Mutations in an antibody Fv modeled against a Streptococcus sobrinus protein

The target is the signal transduction response regulator propionate catabolism activator N-terminal domain-containing protein of Streptococcus sobrinus.

Target sequence: MMPTVKVLGIAPYRELQQSMSEVSKQFPDIEIDTCLANLDSAKEIVKSVSPHQYDAILSRGGTADLIKDMINIPVIDVSISL

Starting Fv: VH: QVQLQESGPGLVKPSETLSLTCTVSGGFDEEEVDVWGWIRQPPGKGLEWIGSIWNLENTEYNPSLKSRVTISVDTSKNQFSLKMNSMTAADTAVYYCAREDFDFDEESNIYASSGAFYWGQGTLVTVSS VL: QSALTQPPSVSGAPGQRVAISCTGSSAFAGERMRVHWYQQLPRTAPKLLIYGNNKRASGVPDRFSGSQSGTSASLVITGLQPEDEADYFCQSYLRSLNAAVFGTGTKVTVL

Modelled complex:
Amino acid sequence: MMPTVKVLGIAPYRELQQSMSEVSKQFPDIEIDTCLANLDSAKEIVKSVSPHQYDAILSRGGTADLIKDMINIPVIDVSISL
Amino acid sequence: QVQLQESGPGLVKPSETLSLTCTVSGGFDEEEVDVWGWIRQPPGKGLEWIGSIWNLENTEYNPSLKSRVTISVDTSKNQFSLKMNSMTAADTAVYYCAREDFDFDEESNIYASSGAFYWGQGTLVTVSS
Amino acid sequence: QSALTQPPSVSGAPGQRVAISCTGSSAFAGERMRVHWYQQLPRTAPKLLIYGNNKRASGVPDRFSGSQSGTSASLVITGLQPEDEADYFCQSYLRSLNAAVFGTGTKVTVL
């Protein structure tokens, strides 16, 4: 049994939140908790997150840039250049 | 390197509240995400984590102690503090303040977290009538 | 009982190898286990030796090494020296309890 990787997904809109949830179902060794948060609410979530609770944070674009320096675990920017 | 210094009374009467402070040399860096903790060790025994505080106000406590413990930060004094209510003889121990250090593990890549402790010198607290 | 169990004592002669186990309870099953090790000399504060399972802290000699597999970890001291006589503690974080947990401690005696 492989250890479960715990990930927090911070999605600025519902479609991305749904995509993160669908990805979680494809990878049984990854557990993604998702939340819907804009720039300011994303900061508040990250401030309160225990530094031990997650192995990584998934986020997008400006939100990812904003929170990268606020937490001691990796923030993965899933932005697509369009 | 941050240095830590515990201060407070060495003797506490049963049922009273312990109050300790830890002075952080160089102060708190608002641009750094630091985690600060309290750990204790009864004489001749093992180590017990009491709790930690990060981002000035977010706390986690040992579930067995949570009902009587409060950790707080005073940035104007460069200190964080421990209050523990209802002290008993079983609470006699050396109390340490500590910094929890987190490091990105490039070998594990994205899944790094360490949470290792860097310790102050410790202060003995005796609970006795 | 403790979530991390260590042998109470181990011993070795100077120059020999000793190993200290750190065994996690079933509460660690399925968790990504990251183990740290501390040396505590008599009447002193613990000092970090190994972090993140196998990385040596600054200034720690390479005769100290750590490993982790399954729900267990090990600290190995090779070339045992008299100054290695101390108490050693493993430590990890248990997500199910949101708590840092320390091992039961091991006294290393140099014969």

All complexes described here are computed models, and the binding outcomes drawn from them are predictions, not measurements.

The first mutant has valine in place of H:Ile110 and tyrosine in place of L:Arg95 (H: and L: mark the binder's heavy and light chains, target residues are unprefixed, and each chain is numbered sequentially). The isoleucine grazes Asp55, Ala56, Pro74 and Ile76. The arginine lies against Lys6, hydrogen-bonds to the His52 and Gln53 backbone and forms a salt bridge with Asp55. Predicted binding is weaker. No reliable pose emerges, but losing the charge that pairs with Asp55 may contribute.

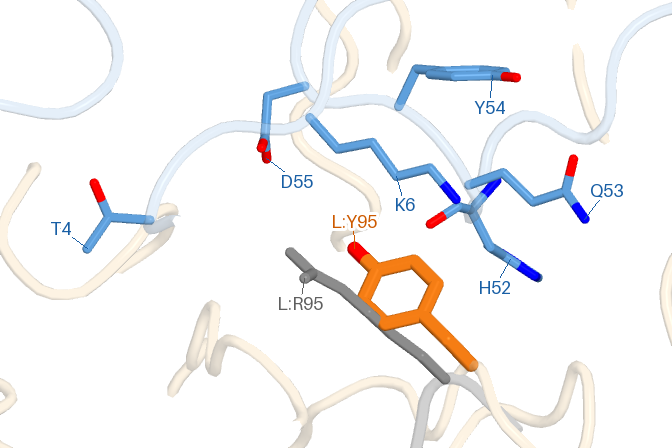
Tyrosine (orange) in place of L:Arg95 (gray), with target residues including Lys6, His52, Gln53 and Asp55 in blue. Throughout, dashed lines are the polar contacts of just the one model drawn; some don't hold up in repeat predictions, and the text doesn't count them.

Again from the starting Fv, histidine goes in place of H:Glu60, which hydrogen-bonds to Ser50, and arginine in place of H:Phe104, which rests on Pro74. The pair is predicted to be harmful. The modeled complex is too uncertain to show why.

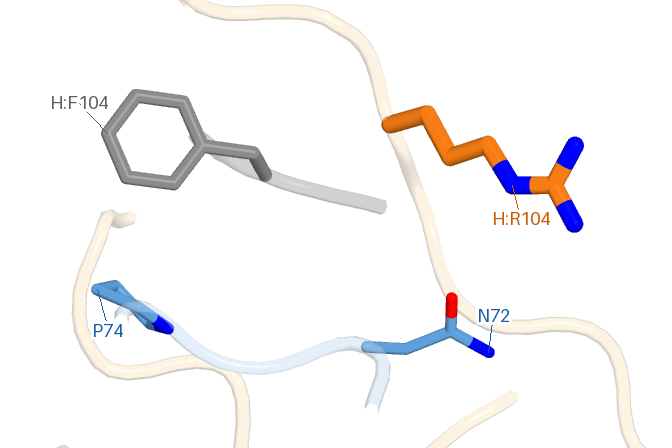
Arginine in place of H:Phe104, with Asn72 and Pro74.

Arginine in place of H:Glu32, which has no stable contact, is combined with tyrosine in place of H:Phe104, the partner of Pro74. Predicted binding is stronger, and this becomes the working design. H:Arg32 lies along Met70 and hydrogen-bonds to Asn72 and the Asp69 backbone, while H:Glu31 gains a salt bridge with Lys43. The tyrosine leaves Pro74, so the long, hydrogen-donating arginine is the likelier contributor, though neither mutation is tested alone.

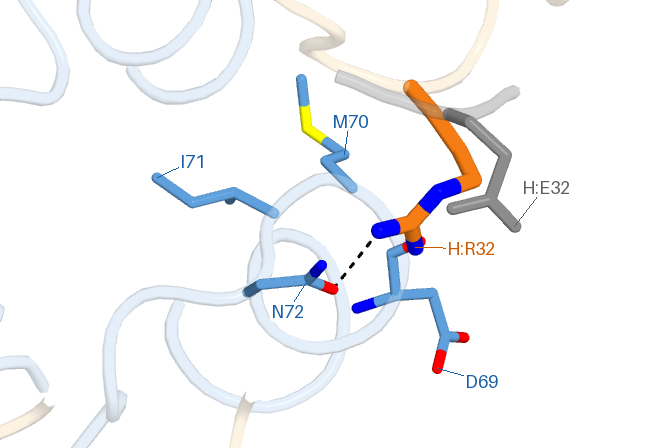
Arginine in place of H:Glu32, with Asp69, Met70, Ile71 and Asn72.

The next mutant has asparagine in place of H:Glu100, which touches and hydrogen-bonds to His52, and methionine in place of H:Ile110, now without a lasting contact. Predicted binding is much weaker. There is no dependable pose, although His52 may need the reach or charge of glutamate.

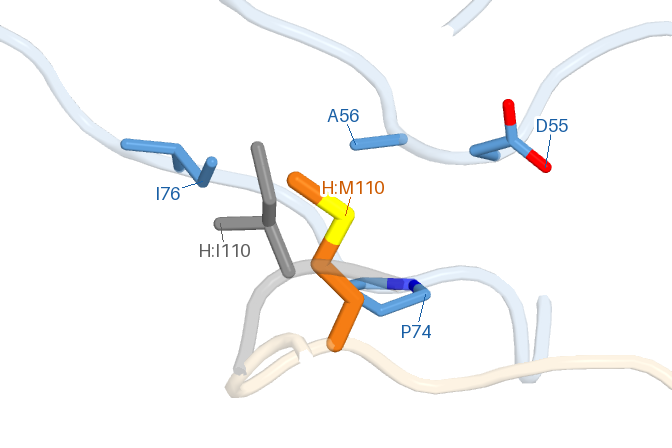
Methionine in place of H:Ile110, with Asp55, Ala56, Pro74 and Ile76.

Isoleucine in place of H:Val33 comes with leucine in place of H:Tyr104 and aspartate in place of L:Glu31. The valine nestles among Val46, Lys47 and Ile71 and shares a backbone hydrogen bond with Met70; the tyrosine is unengaged, and the glutamate brushes Pro3. The combination is predicted to be very harmful. The pose shifts, H:Ile33 keeps only Val46, and H:Arg32 loses Asp69, although L:Asp31 pairs with Lys6. The valine's niche may be too tight for an extra carbon.

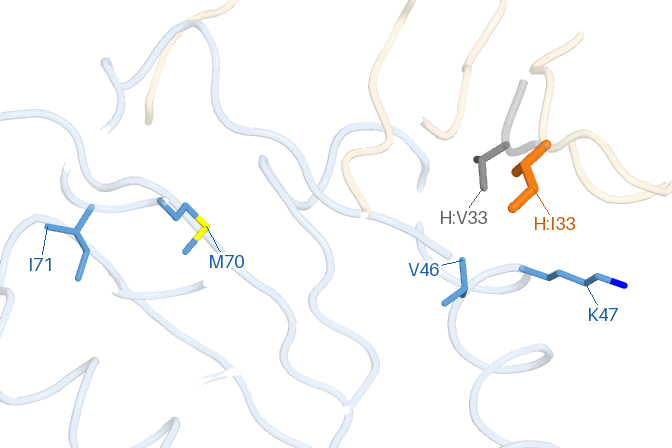
Isoleucine in place of H:Val33, with Val46, Lys47, Met70 and Ile71.

Glutamine goes in place of L:Gly30, which skims Met1, Pro3 and Thr4, and aspartate in place of L:Tyr93, which leans on His52. Binding is predicted to be much weaker. Without a trustworthy pose, loss of the ring beside His52 and loss of glycine's flexibility both remain possible causes.

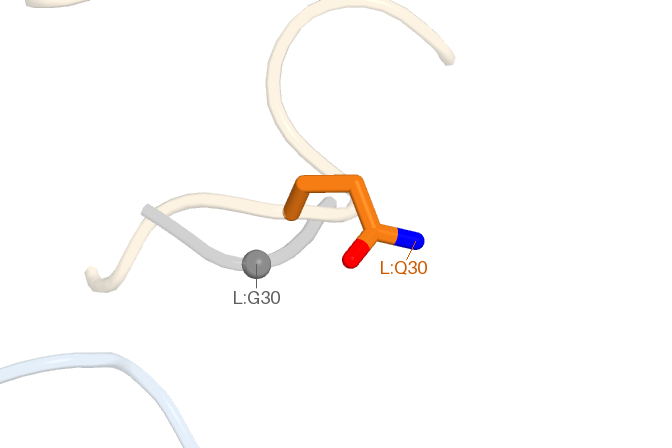
Glutamine in place of L:Gly30, with no target residue near enough to draw.

Alanine in place of H:Asn55, which touches Lys47, accompanies histidine in place of H:Ser113, which has no regular partner. These mutations are predicted to be helpful and join the working design. The alanine keeps the Lys47 contact, suggesting that a small side chain suffices, and the histidine just reaches Ile73. These contacts do not readily explain the gain.

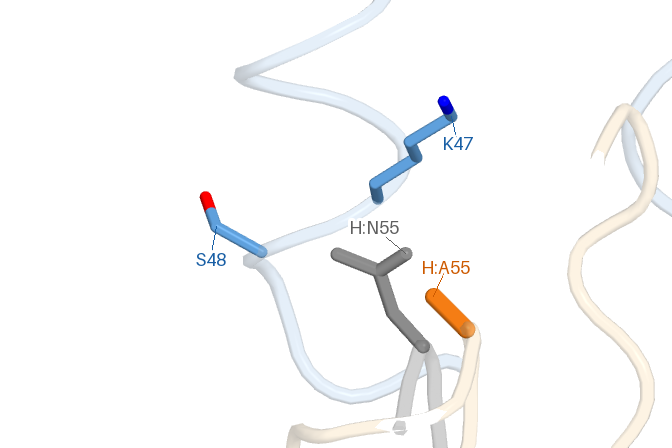
Alanine in place of H:Asn55, with Lys47 and Ser48.

Isoleucine is put in place of both H:Val35, which sits against Pro51, and H:Phe102, which by now has no persistent contact. Predicted binding is weaker. H:Ile35 still meets Pro51 and H:Ile102 meets Asn72, leaving the loss unexplained.

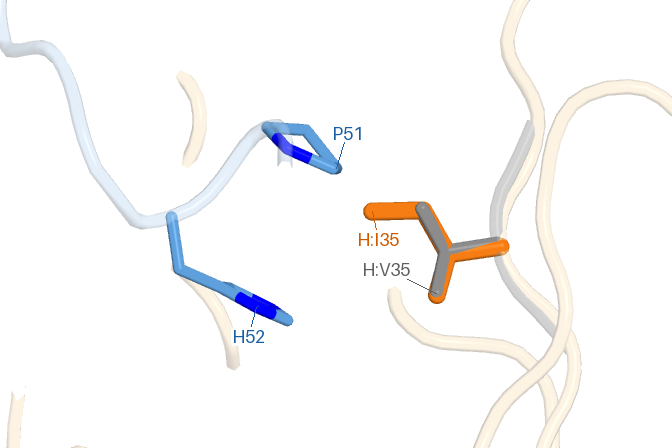
Isoleucine in place of H:Val35, with Pro51 and His52.

The same two mutations are then joined by isoleucine in place of H:Gly115, which only brushes His52. Predicted binding is stronger than for the working design, and all three are carried forward. H:Ile115 covers Pro51 and His52, H:Asp101 gains a hydrogen bond to Asn72 and H:His113 meets Pro74, while L:Arg95 leaves Lys6. Comparison with the preceding mutant isolates H:Ile115 as helpful in this setting, probably because its nonpolar side chain fills space that glycine leaves empty.

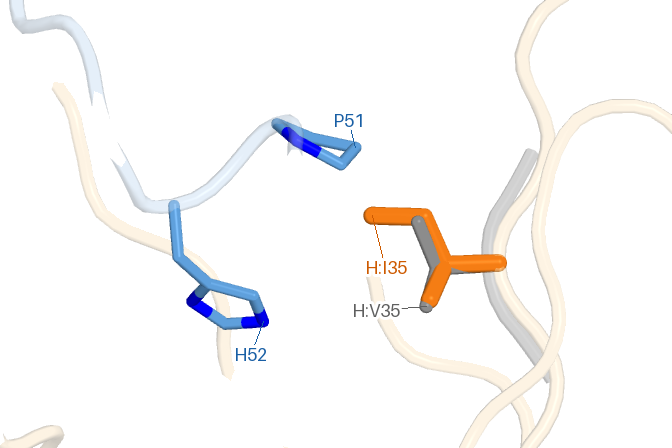
Isoleucine in place of H:Val35, shown beside Pro51 and His52.

Another mutant has lysine in place of H:Glu30, glycine in place of H:Asp101 and lysine in place of L:Arg95. The glutamate grazes Lys47, the aspartate bonds to Asn72, and the arginine engages the His52 backbone, Gln53 and Asp55. The set is predicted to be harmful. H:Lys30 finds no partner, and L:Lys95 retains Gln53 and Asp55. The hydrogen bonds from H:101 to Asn72 and from L:95 to His52 disappear, and either loss could matter.

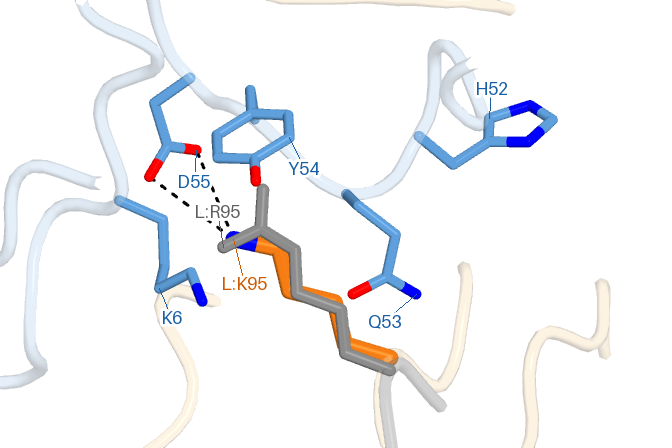
Lysine in place of L:Arg95, with Lys6, His52, Gln53 and Asp55.

Leucine in place of H:Glu60, now only lightly touching Ser50 and His52, is paired with tryptophan in place of L:Arg95, the partner of His52, Gln53 and Asp55. Predicted binding weakens. The leucine is unengaged, and the tryptophan lies against His52 and Gln53 without arginine's hydrogen bonds or salt bridge. L:Asn98 also loses its bond to Gln53. Aromatic bulk seems a poor substitute for these polar interactions.

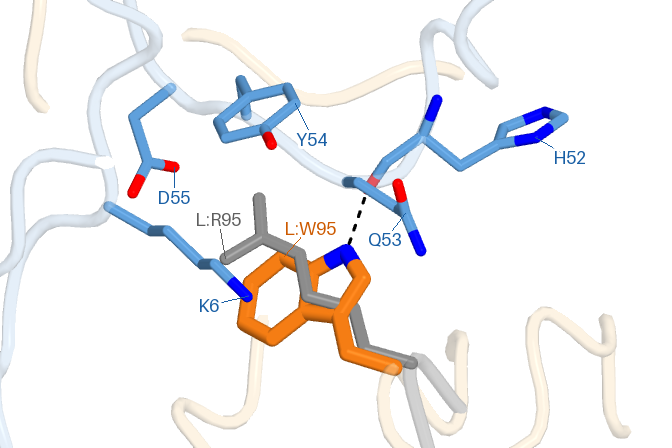
Tryptophan in place of L:Arg95, with Lys6, His52, Gln53 and Asp55.

Aspartate goes in place of H:Glu100, which hydrogen-bonds to His52, and leucine in place of H:Ile110, which skims Pro74. The result is weaker predicted binding. Aspartate keeps the bond, but H:Ile115 loses Pro51, while the light chain gains hydrogen bonds to Ser50 and Gln53. Reaching His52 with a shorter acid may disturb the neighboring packing.

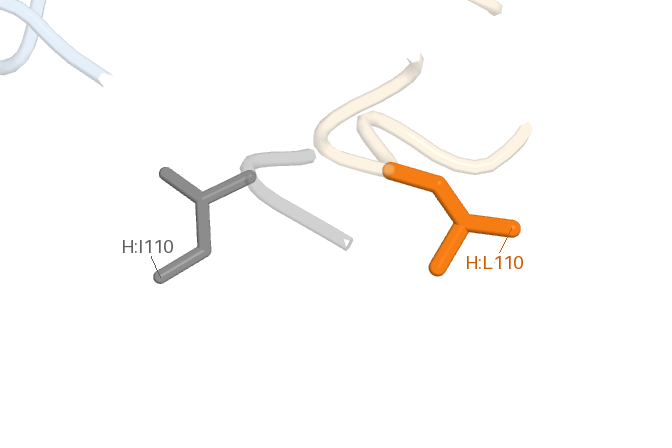
Leucine in place of H:Ile110, with no target residue near enough to draw.

Glutamine in place of H:Arg32, which engages Asp69, Met70 and Asn72, comes with aspartate in place of H:Ile35, which rests on Pro51. Together they are predicted to be very harmful. The glutamine keeps Asp69 and Met70 but loses Asn72, and the aspartate stays on Pro51 and hydrogen-bonds to His52. Burying a charge against the proline ring may cost more than that bond returns.

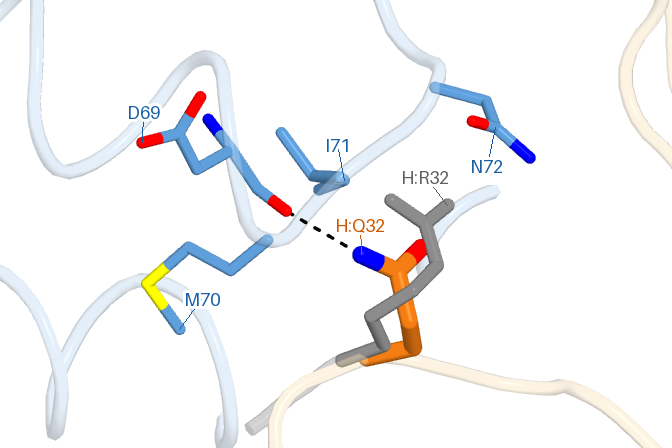
Glutamine in place of H:Arg32, with Asp69, Met70, Ile71 and Asn72.

Valine in place of H:Ile35 and leucine in place of L:Tyr93 alter residues lying against Pro51 and His52, respectively. Predicted binding is much weaker. Both contacts persist and others form at Ile73 and Pro74, but H:Val33 loses Val46, H:Ile115 loses Pro51 and L:Arg95 loses its hydrogen bond to Gln53. The smaller side chains may seat the central interface less well.

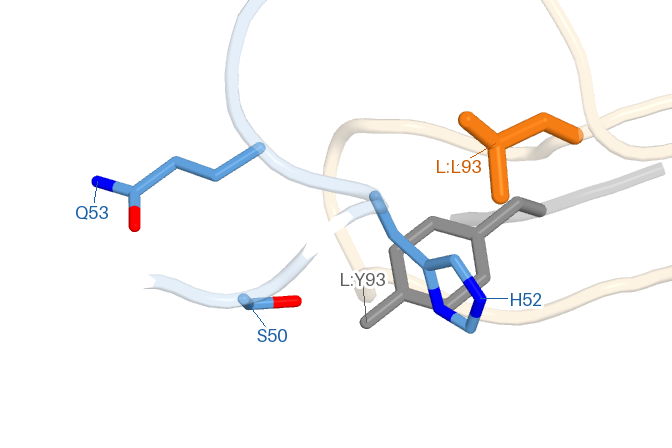
Leucine in place of L:Tyr93, with Ser50, His52 and Gln53.

Leucine in place of H:Ile110, at the edge of Pro74, is next combined with phenylalanine in place of H:Tyr111, which has no stable contact. The pair is predicted to be harmless but brings no clear gain, so the working design stands. The leucine meets Ile76 and the phenylalanine meets Val5 and Ala56, apparently to little effect. This tolerance of H:Leu110 points to H:Asp100 as the likelier cause of the earlier loss.

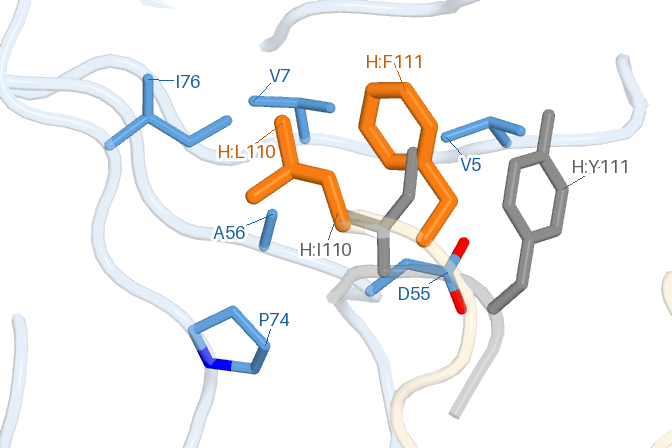
Phenylalanine in place of H:Tyr111 and leucine in place of H:Ile110, with Val5, Ala56, Pro74 and Ile76.

Valine is put in place of both H:Ile35, on Pro51, and H:Ile110, which grazes Pro74. Binding is predicted to be weaker. H:Val35 still touches Pro51, H:Val110 has no lasting contact, and L:Arg95 regains Lys6. Reduced nonpolar surface at either mutated site could be responsible.

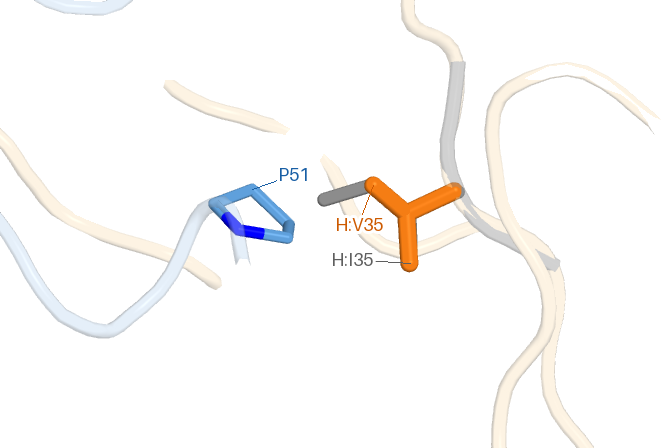
Valine in place of H:Ile35, with Pro51.

Lysine in place of H:Ile35, the neighbor of Pro51, accompanies phenylalanine in place of L:Tyr93, the neighbor of His52. This mutant has much weaker predicted binding. The phenylalanine keeps His52, and the lysine lies against Pro51 and His52 and hydrogen-bonds to Ser50 and His52. As with aspartate, added bonds may not repay burial of a charge, though the missing tyrosine hydroxyl could also matter.

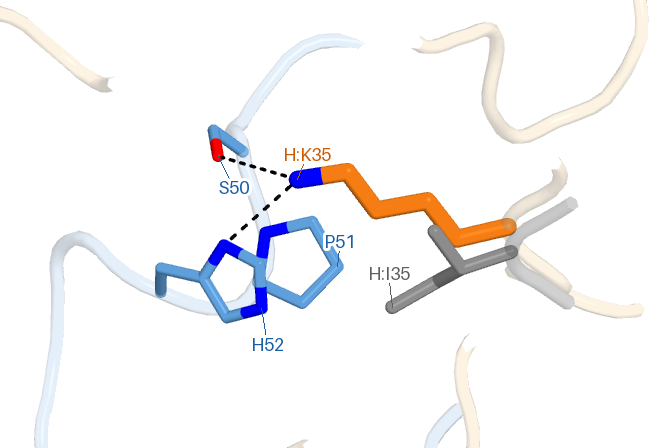
Lysine in place of H:Ile35, with Ser50, Pro51 and His52.

Glutamate goes in place of H:Val33, which contacts Val46, Lys47, Met70 and Ile71, and leucine in place of H:Ile102, which brushes Asn72. The mutations are predicted to be very harmful. The glutamate only skims Val46 and Lys47, and the leucine grazes Pro51. H:Arg32 loses Asp69 and Met70, and H:Asp101 loses Asn72. A longer, charged side chain probably fits this largely nonpolar niche badly and unsettles the loop.

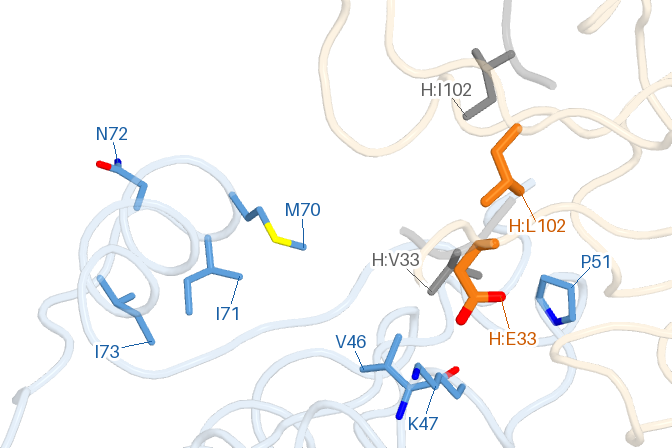
Glutamate in place of H:Val33 and leucine in place of H:Ile102, with Val46, Lys47, Pro51, Met70, Ile71 and Asn72.

The best design overall is the ninth mutant, which differs from the start by H:Arg32, H:Ile35, H:Ala55, H:Ile102, H:Tyr104, H:His113 and H:Ile115. Its predicted binding is much stronger than that of the starting Fv, and its interface is modeled with confidence.

Final Fv: VH: QVQLQESGPGLVKPSETLSLTCTVSGGFDEERVDIWGWIRQPPGKGLEWIGSIWALENTEYNPSLKSRVTISVDTSKNQFSLKMNSMTAADTAVYYCAREDIDYDEESNIYAHSIAFYWGQGTLVTVSS VL: QSALTQPPSVSGAPGQRVAISCTGSSAFAGERMRVHWYQQLPRTAPKLLIYGNNKRASGVPDRFSGSQSGTSASLVITGLQPEDEADYFCQSYLRSLNAAVFGTGTKVTVL

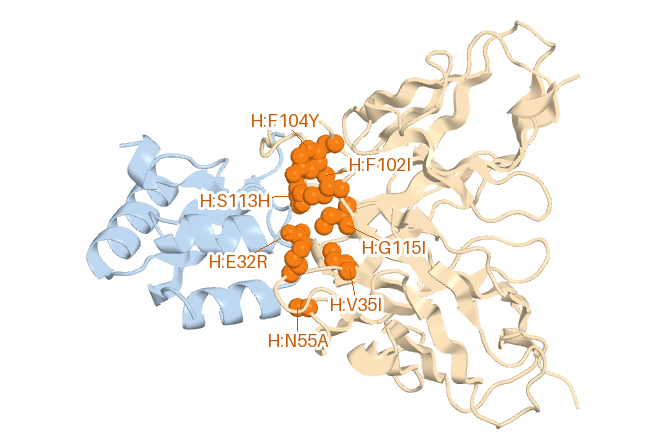
The whole final complex, with the target pale blue, the binder pale orange and side chains that differ from the start as orange spheres.

The predictions favor a binder that surrounds Pro51 and His52 with isoleucines at H:35 and H:115 and tyrosine at L:93, while glutamate at H:100 hydrogen-bonds to His52. On one side, they favor a compact valine at H:33 against Val46, Lys47 and Ile71, and arginine at H:32 reaching Asp69 and Asn72. On the other, they favor arginine at L:95, which links Asp55 with the His52 backbone. H:Trp54 and H:Asn58 hydrogen-bond to the target backbone around Lys47, but are never varied.

Mutants with a charge at H:35, a larger residue at H:33, a shorter one at H:100 or a replacement at L:93 or L:95 all have weaker predicted binding. Those changes are best avoided, although each is seen only alongside other mutations. Extra contacts from H:110 and H:111 appear to offer little, and around Pro51 the models favor a close nonpolar fit over additional hydrogen bonds.